Student: The target is an EF-1-gamma C-terminal domain-containing protein.

Target sequence: MGPYWARWSIWYAEYRYPEELTQTFMSCNLITGMFQRLDKLRKNAFASVILFGTNNASSISGVWVFRGQELAFTLCPDWQVDYESYAWRKLDPDSAECRALVKEYFSWEGDFQHVGKAFNQGKIFK

Starting minibinder: VKRKNLNKKQRIAAEAELRAMIEDPEVSLEEVVMHYIVNGLAKYIDAFDLVGMLIERLDREAAQ

Modelled complex:
């Protein structure tokens, strides 16, 4: 694996309240609103966040890459809502799971079997 | 996002452009990733290698 994983970490994030995702355009706005609030992280992070499914049957998840080994959300009160709205899981960059997630989330290709819903729209944080 | 149907010559050119875009400080990381996605470059460049290139770009920017 690349030498940068000593200085960077990679995480899977899953929105905790998929039952609240009733309209896909509002779900897209939820993602872009999060990106707007996190604007100060752009020098220290990038991500792909994907909306899956259709109205009343949606989910949101993403792959995030951060400088450092910790999530930066505790550094700013304005980020706590976004941090708490997602379930975060640190990925092992040497694992097959991490490689598959990176491939699917940064190419927008694949079955996304872990989700069980069709790709709707992806958004890149930077 | 709508993917382009590219022939082999066009895909080789798109790969070369991606590598140039990563080195260009006026090109955002979002633009790099969208170019990779739209042109279907995952067949030529592993997504994990793309992530590494983005990390190296951010590290270079921090060193300025």
């Amino acid at each position: 694996m690349g030498p940068y994983w000593a200085r960077w970490s990679i995480w899977y994030a899953e929105y905790r309240y998929p039952e609240e995702l009733t309209q896909t355009f509002m779900s897209c706005n939820l993602i872009t609103g999060m990106f707007q609030r996190l604007d100060k992280l752009r020098k220290n992070a990038f991500a792909s966040v994907i909306l899956f499914g259709t109205n009343n049957a949606s989910s949101i998840s993403g792959v995030w890459v951060f400088r450092g080994q910790e999530l930066a959300f505790t550094l700013c009160p304005d980020w706590q809502v976004d941090y708490e709205s997602y379930a975060w899981r640190k990925l092992d960059p040497d694992s097959a799971e991490c490689r598959a997630l990176v491939k699917e989330y940064f190419s927008w290709e694949g079955d996304f079997q872990h989700v069980g819903k069709a790709f709707n729209q992806g958004k890149i944080f930077k | 996002v709508k993917r382009k149907n590219l022939n082999k010559k066009q895909r080789i050119a798109a790969e070369a452009e991606l590598r140039a875009m990563i080195e260009d400080p006026e090109v955002s990381l979002e633009e790099v990733v969208m170019h990779y996605i739209v042109n279907g470059l995952a067949k030529y460049i592993d997504a994990f290698d793309l992530v590494g290139m983005l990390i190296e770009r951010l590290d270079r920017e921090a060193a300025q």

Tutor: All the structures and effects here are computed predictions, with no binding measurements behind them.

Student: The first replacement is E30→M, in the binder's second helix, where the glutamate rests against target I124. What happens?

Tutor: Predicted affinity stays about the same, so the starting design remains the incumbent, our best so far. Methionine also meets I124, as binder I37 now does. A more hydrophobic side chain seems to offer little here.

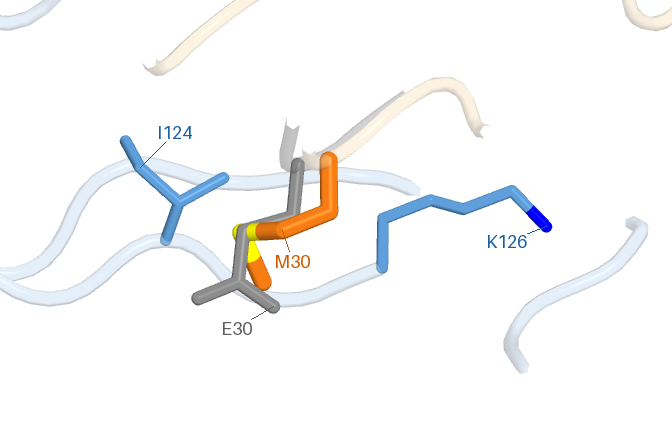
E30→M beside target I124 and K126, with the old side chain gray, the new one orange and target residues blue. Only one of the repeated predictions is pictured each time, with dashes for its possible hydrogen bonds; the text goes by what most predictions agree on, which may be fewer bonds.

Student: Binder I55, in the third helix, touches target Y4, W5, W8, F46 and V65. What does I55→A do?

Tutor: It is expected to neither help nor hurt, and isoleucine stays. Alanine reaches only W8. Other contacts shift, with binder V51 now meeting target V65, so neighbors may compensate for the lost packing.

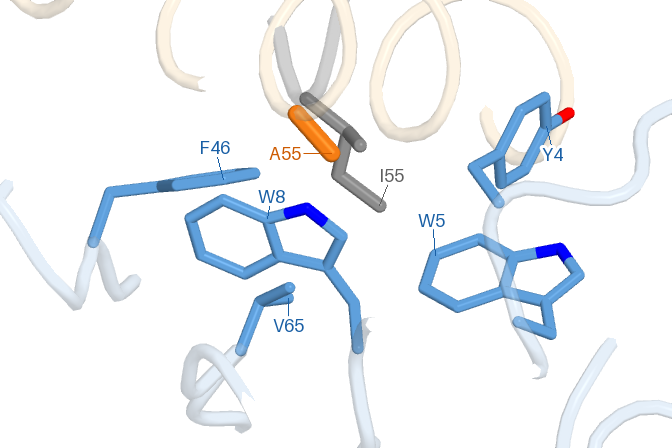
I55→A among target Y4, W5, W8, F46 and V65.

Student: Further along that helix, L58 lies against target W8, K43 and F46. How about L58→R?

Tutor: The predicted effect is neutral, leaving the incumbent in place. Arginine keeps W8 and K43, loses F46, and hydrogen bonds to the backbone of target R42 and K126. The polar gains may simply offset the hydrophobic loss.

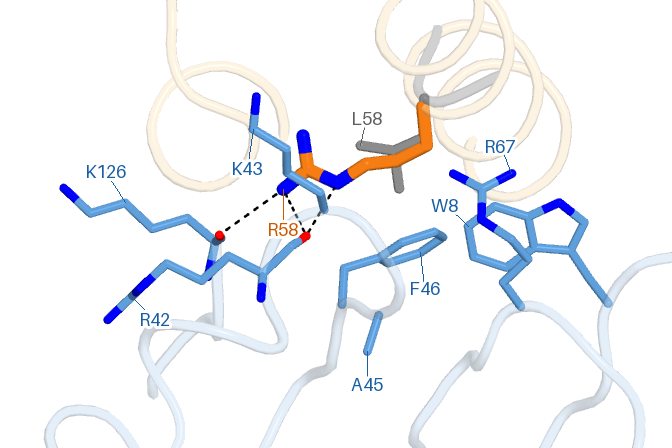
L58→R with target W8, R42, K43, F46 and K126.

Student: F48, early in the third helix, nestles among target W5, P93, C98, R99 and V102. And F48→Y?

Tutor: Binding is predicted to be much the same, so phenylalanine stays. Tyrosine hydrogen bonds to W5 and the backbone of P93 but gives up C98 and V102, which looks like another even trade.

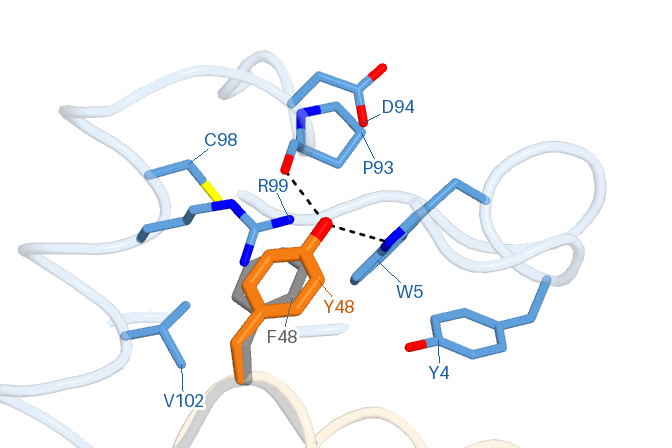
F48→Y with target W5, P93, C98, R99 and V102.

Student: H35, in the binder's second helix, has no consistent contact with the target. What comes of H35→F?

Tutor: It is predicted to strengthen binding, and this variant becomes the incumbent. Phenylalanine has no consistent target contact either. Elsewhere, binder E56 gains target Y4, while binder F48 and L58 lose target C98 and K43, respectively. Those shifts don't clearly explain the gain; perhaps phenylalanine steadies the binder's own fold.

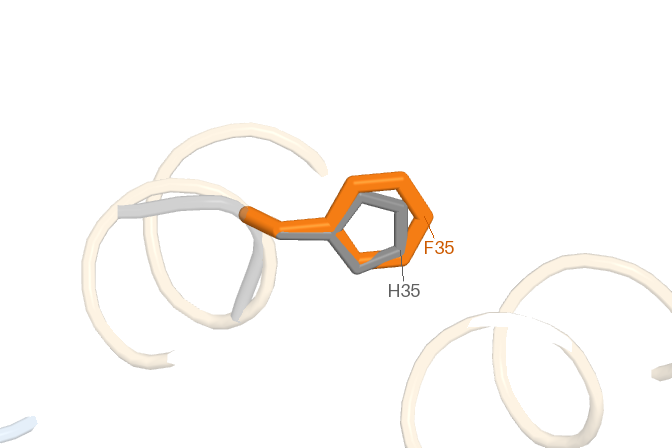
H35→F, with no target residue close enough to draw.

Student: With F35 carried forward, what about M34→L next door, where methionine touches target W108?

Tutor: Predicted affinity hardly moves, and methionine is retained. Leucine meets W108 too, and binder V1 picks up target F119. Either hydrophobic side chain seems adequate against the tryptophan.

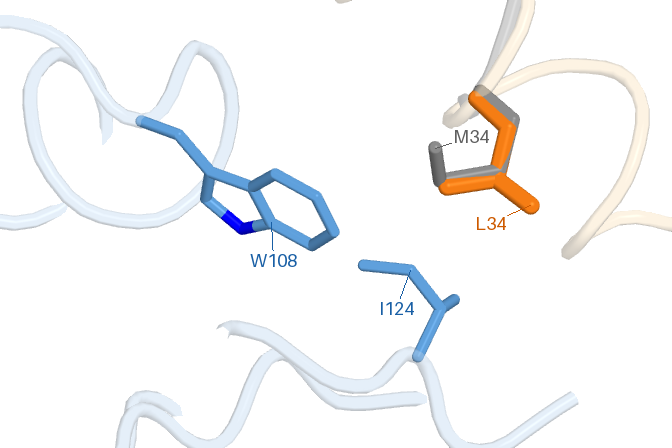
M34→L near target W108 and I124.

Student: In the incumbent, binder L58 contacts target W8 and F46. How does L58→Y fare?

Tutor: This replacement is predicted to weaken binding and is dropped. Tyrosine keeps those partners, adds target K43, and hydrogen bonds to the backbone of target R42 and A45. However, binder D59 loses its packing against W8. A rigid ring may disturb its neighbors where the flexible arginine could adapt.

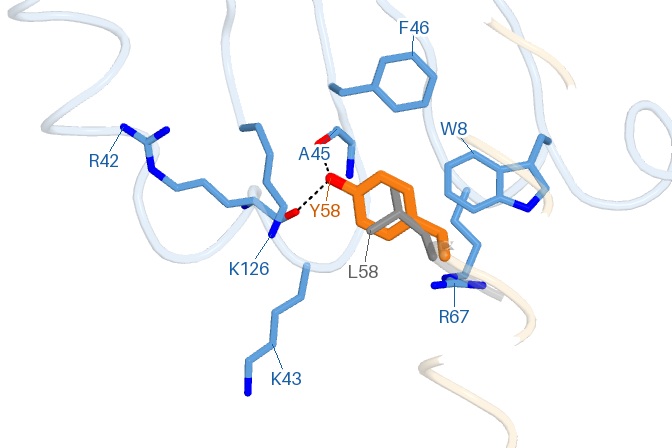
L58→Y with target W8, R42, K43, A45 and F46.

Student: N5 sits in a loop near the binder's start, with no lasting target contact. What does N5→Y do?

Tutor: No real change in binding is predicted, so the incumbent stands. Tyrosine finds no lasting partner either, though binder F48 now touches target M1. The position is probably too far from the target to matter much.

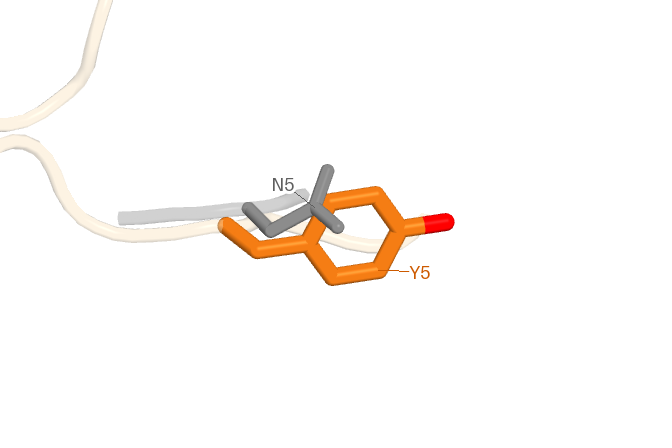
N5→Y, with no target residue near enough to show.

Student: L54, in the binder's third helix, leans on target F46. What about L54→V?

Tutor: Predicted affinity decreases, and leucine stays. Valine still touches F46, but binder L29 no longer does, and contacts regained by binder F48 and L58 don't make up the difference. Valine is shorter and less comfortable in a helix, so it may loosen the packing around F46.

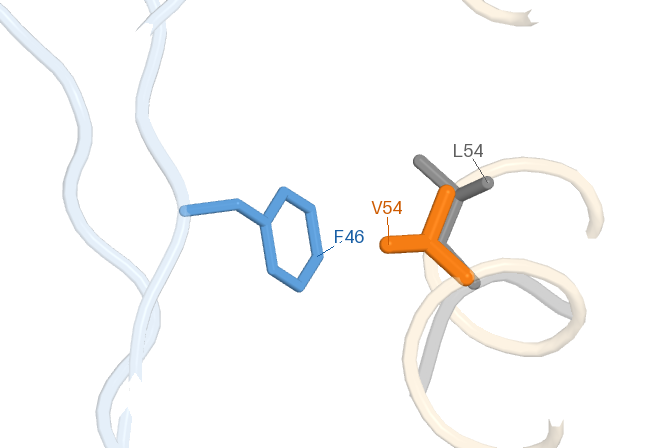
L54→V beside target F46.

Student: D59, in the same helix, forms salt bridges with target R7 and R67, and both hydrogen bonds to and rests against target W8. What happens with D59→F?

Tutor: The predicted effect is strongly negative, so the variant is discarded. Phenylalanine merely lies against R7, with the salt bridges and hydrogen bond gone. The likely cost is leaving a positively charged patch without its negative partner.

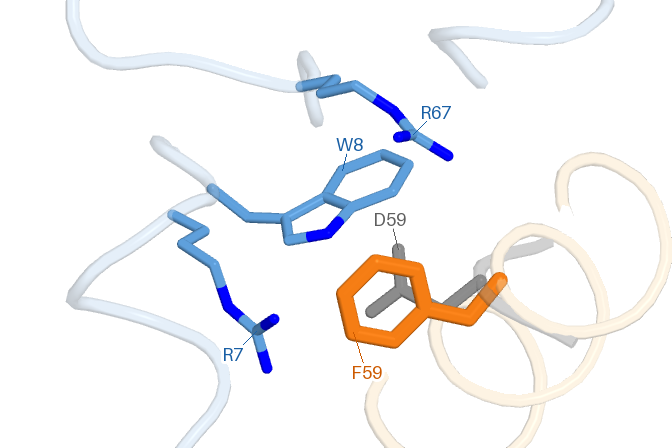
D59→F with target R7, W8 and R67.

Student: The incumbent's L29, in the second helix, touches target F46 and K126. And L29→A?

Tutor: That is predicted to boost binding, giving a new incumbent with both A29 and F35. Alanine only grazes target F46, I124 and K126. Binder L58 regains target K43, while binder A47 loses target K103. The contacts offer no clear explanation, but a small, helix-friendly residue may let the surrounding surfaces settle together.

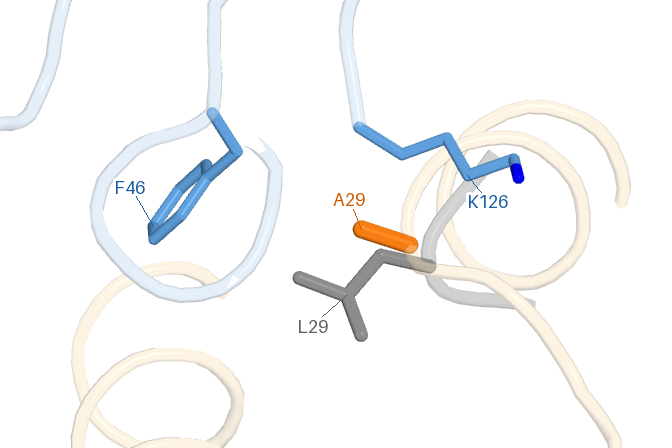
L29→A beside target F46 and K126.

Student: In this new incumbent, I55 still meets target Y4, W5, W8, F46 and V65. What does I55→Y do?

Tutor: It is expected to hurt a great deal, so isoleucine remains. Tyrosine touches target Y4, R7 and W8 but loses W5, F46 and V65. Since alanine was tolerated, lost contacts alone are an unlikely cause. More plausibly, the ring is too large for the pocket and disrupts the fit.

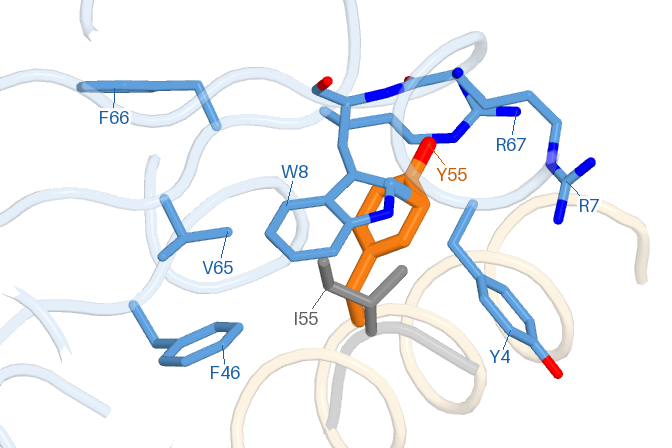
I55→Y among target Y4, R7, W8, F46 and V65.

Student: Binder S28, in the loop before the second helix, just brushes target K126. How about S28→E?

Tutor: Predicted affinity is essentially unchanged, and serine is kept. Glutamate settles against K126, and binder E61 forms a salt bridge with target K43. Such contacts may be worth little where water competes for the charges.

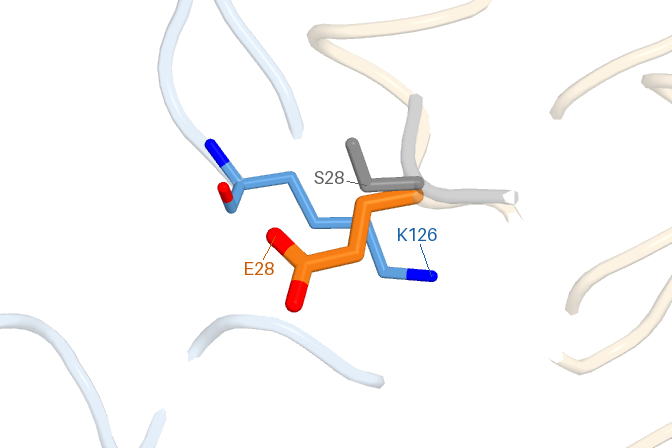
S28→E beside target K126.

Student: V33, in the binder's second helix, sits against target F106 and I124. What follows from V33→L?

Tutor: The replacement is predicted to diminish binding and isn't adopted. Leucine has the same partners, while binder L58 loses target K43. The contacts say little, though extra bulk could nudge the binder out of position.

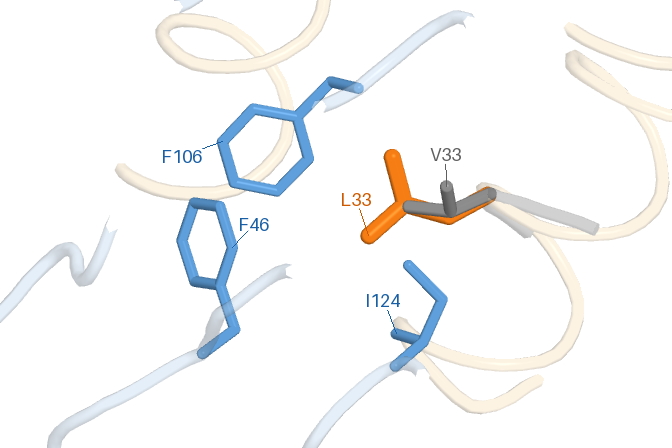
V33→L with target F46, F106 and I124.

Student: Back at binder D59, with its salt bridges to target R7 and R67 and its hydrogen bond to W8, what about D59→L?

Tutor: Predicted affinity decreases sharply, so aspartate stays. Leucine touches R7 and W8 but can make none of those polar interactions. It is much nearer aspartate's size than phenylalanine is, which suggests that losing the carboxylate is the main problem in both variants.

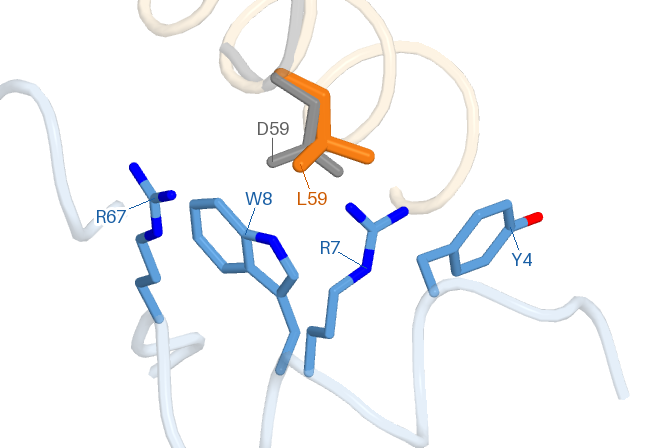
D59→L with target Y4, R7, W8 and R67.

Student: I37, in the binder's second helix, contacts target F106, S107 and W108. How does I37→F do?

Tutor: Its predicted effect is negative, and the incumbent holds. Phenylalanine keeps only W108. Binder V1 also loses W108, and binder R3 loses its hydrogen bonds to the backbone of S107 and W108. The ring may push the binder's opening loop away.

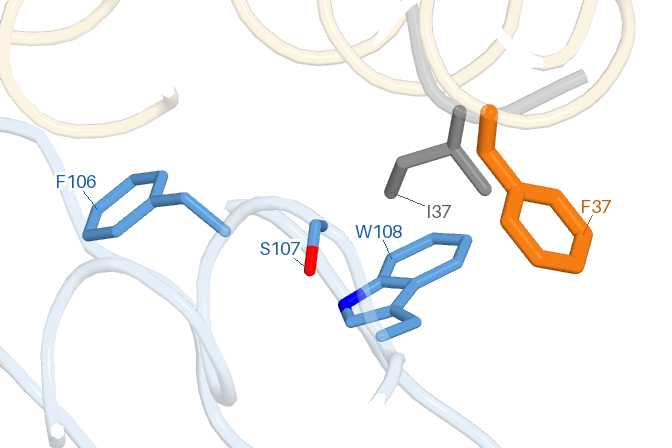
I37→F beside target F106, S107 and W108.

Student: V51, in the binder's third helix, touches target W5, F46 and F106. What about V51→F?

Tutor: It is predicted to weaken binding, so valine stays. Phenylalanine keeps those partners and adds target V65 and V102. Yet binder R3 again loses its hydrogen bonds to the target backbone, and binder Y36 loses target S107. The larger residue may act as a wedge, gaining contacts locally while opening the interface elsewhere.

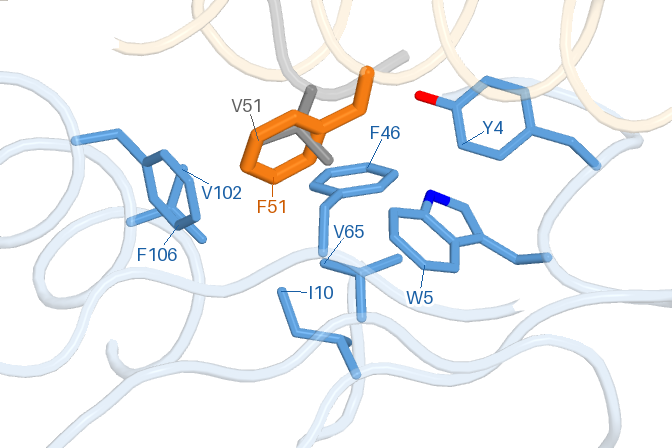
V51→F among target W5, F46, V65, V102 and F106.

Student: Which design comes out best overall?

Tutor: The one carrying H35→F and L29→A. Predicted affinity increases greatly over the start, and the interface is modelled with confidence.

Final sequence: VKRKNLNKKQRIAAEAELRAMIEDPEVSAEEVVMFYIVNGLAKYIDAFDLVGMLIERLDREAAQ

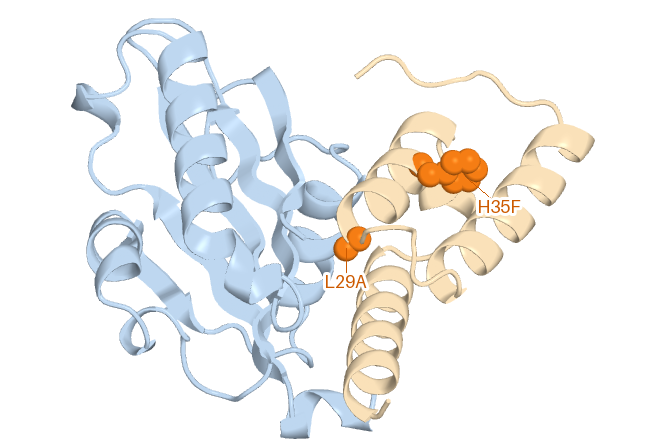
The final complex, with the target pale blue, the binder pale orange, and the changed side chains A29 and F35 as orange spheres.

Student: So what does this target want from a binder?

Tutor: The predictions favor a closely fitted hydrophobic face with an acidic anchor. The clearest preference is for binder D59 against target R7, R67 and W8. Along the third helix, they favor V51, L54, I55 and L58 over the target surface around W5, W8 and F46, although alanine is tolerated at 55 and arginine at 58. Either phenylalanine or tyrosine serves at binder position 48.

In the second helix, they favor compact V33 and I37 against the target's F106, W108 and I124 region, leaving binder R3 free to reach the backbone of target S107 and W108 and pair with E109. They also prefer a small alanine at 29 and phenylalanine at 35, despite little direct contact from either.

They argue against hydrophobic replacements at binder position 59, aromatic rings at 37, 51, 55 or 58, enlarging V33 to leucine, and shortening L54 to valine. Preserving the fit of both helices appears to matter more than adding contacts at any single position.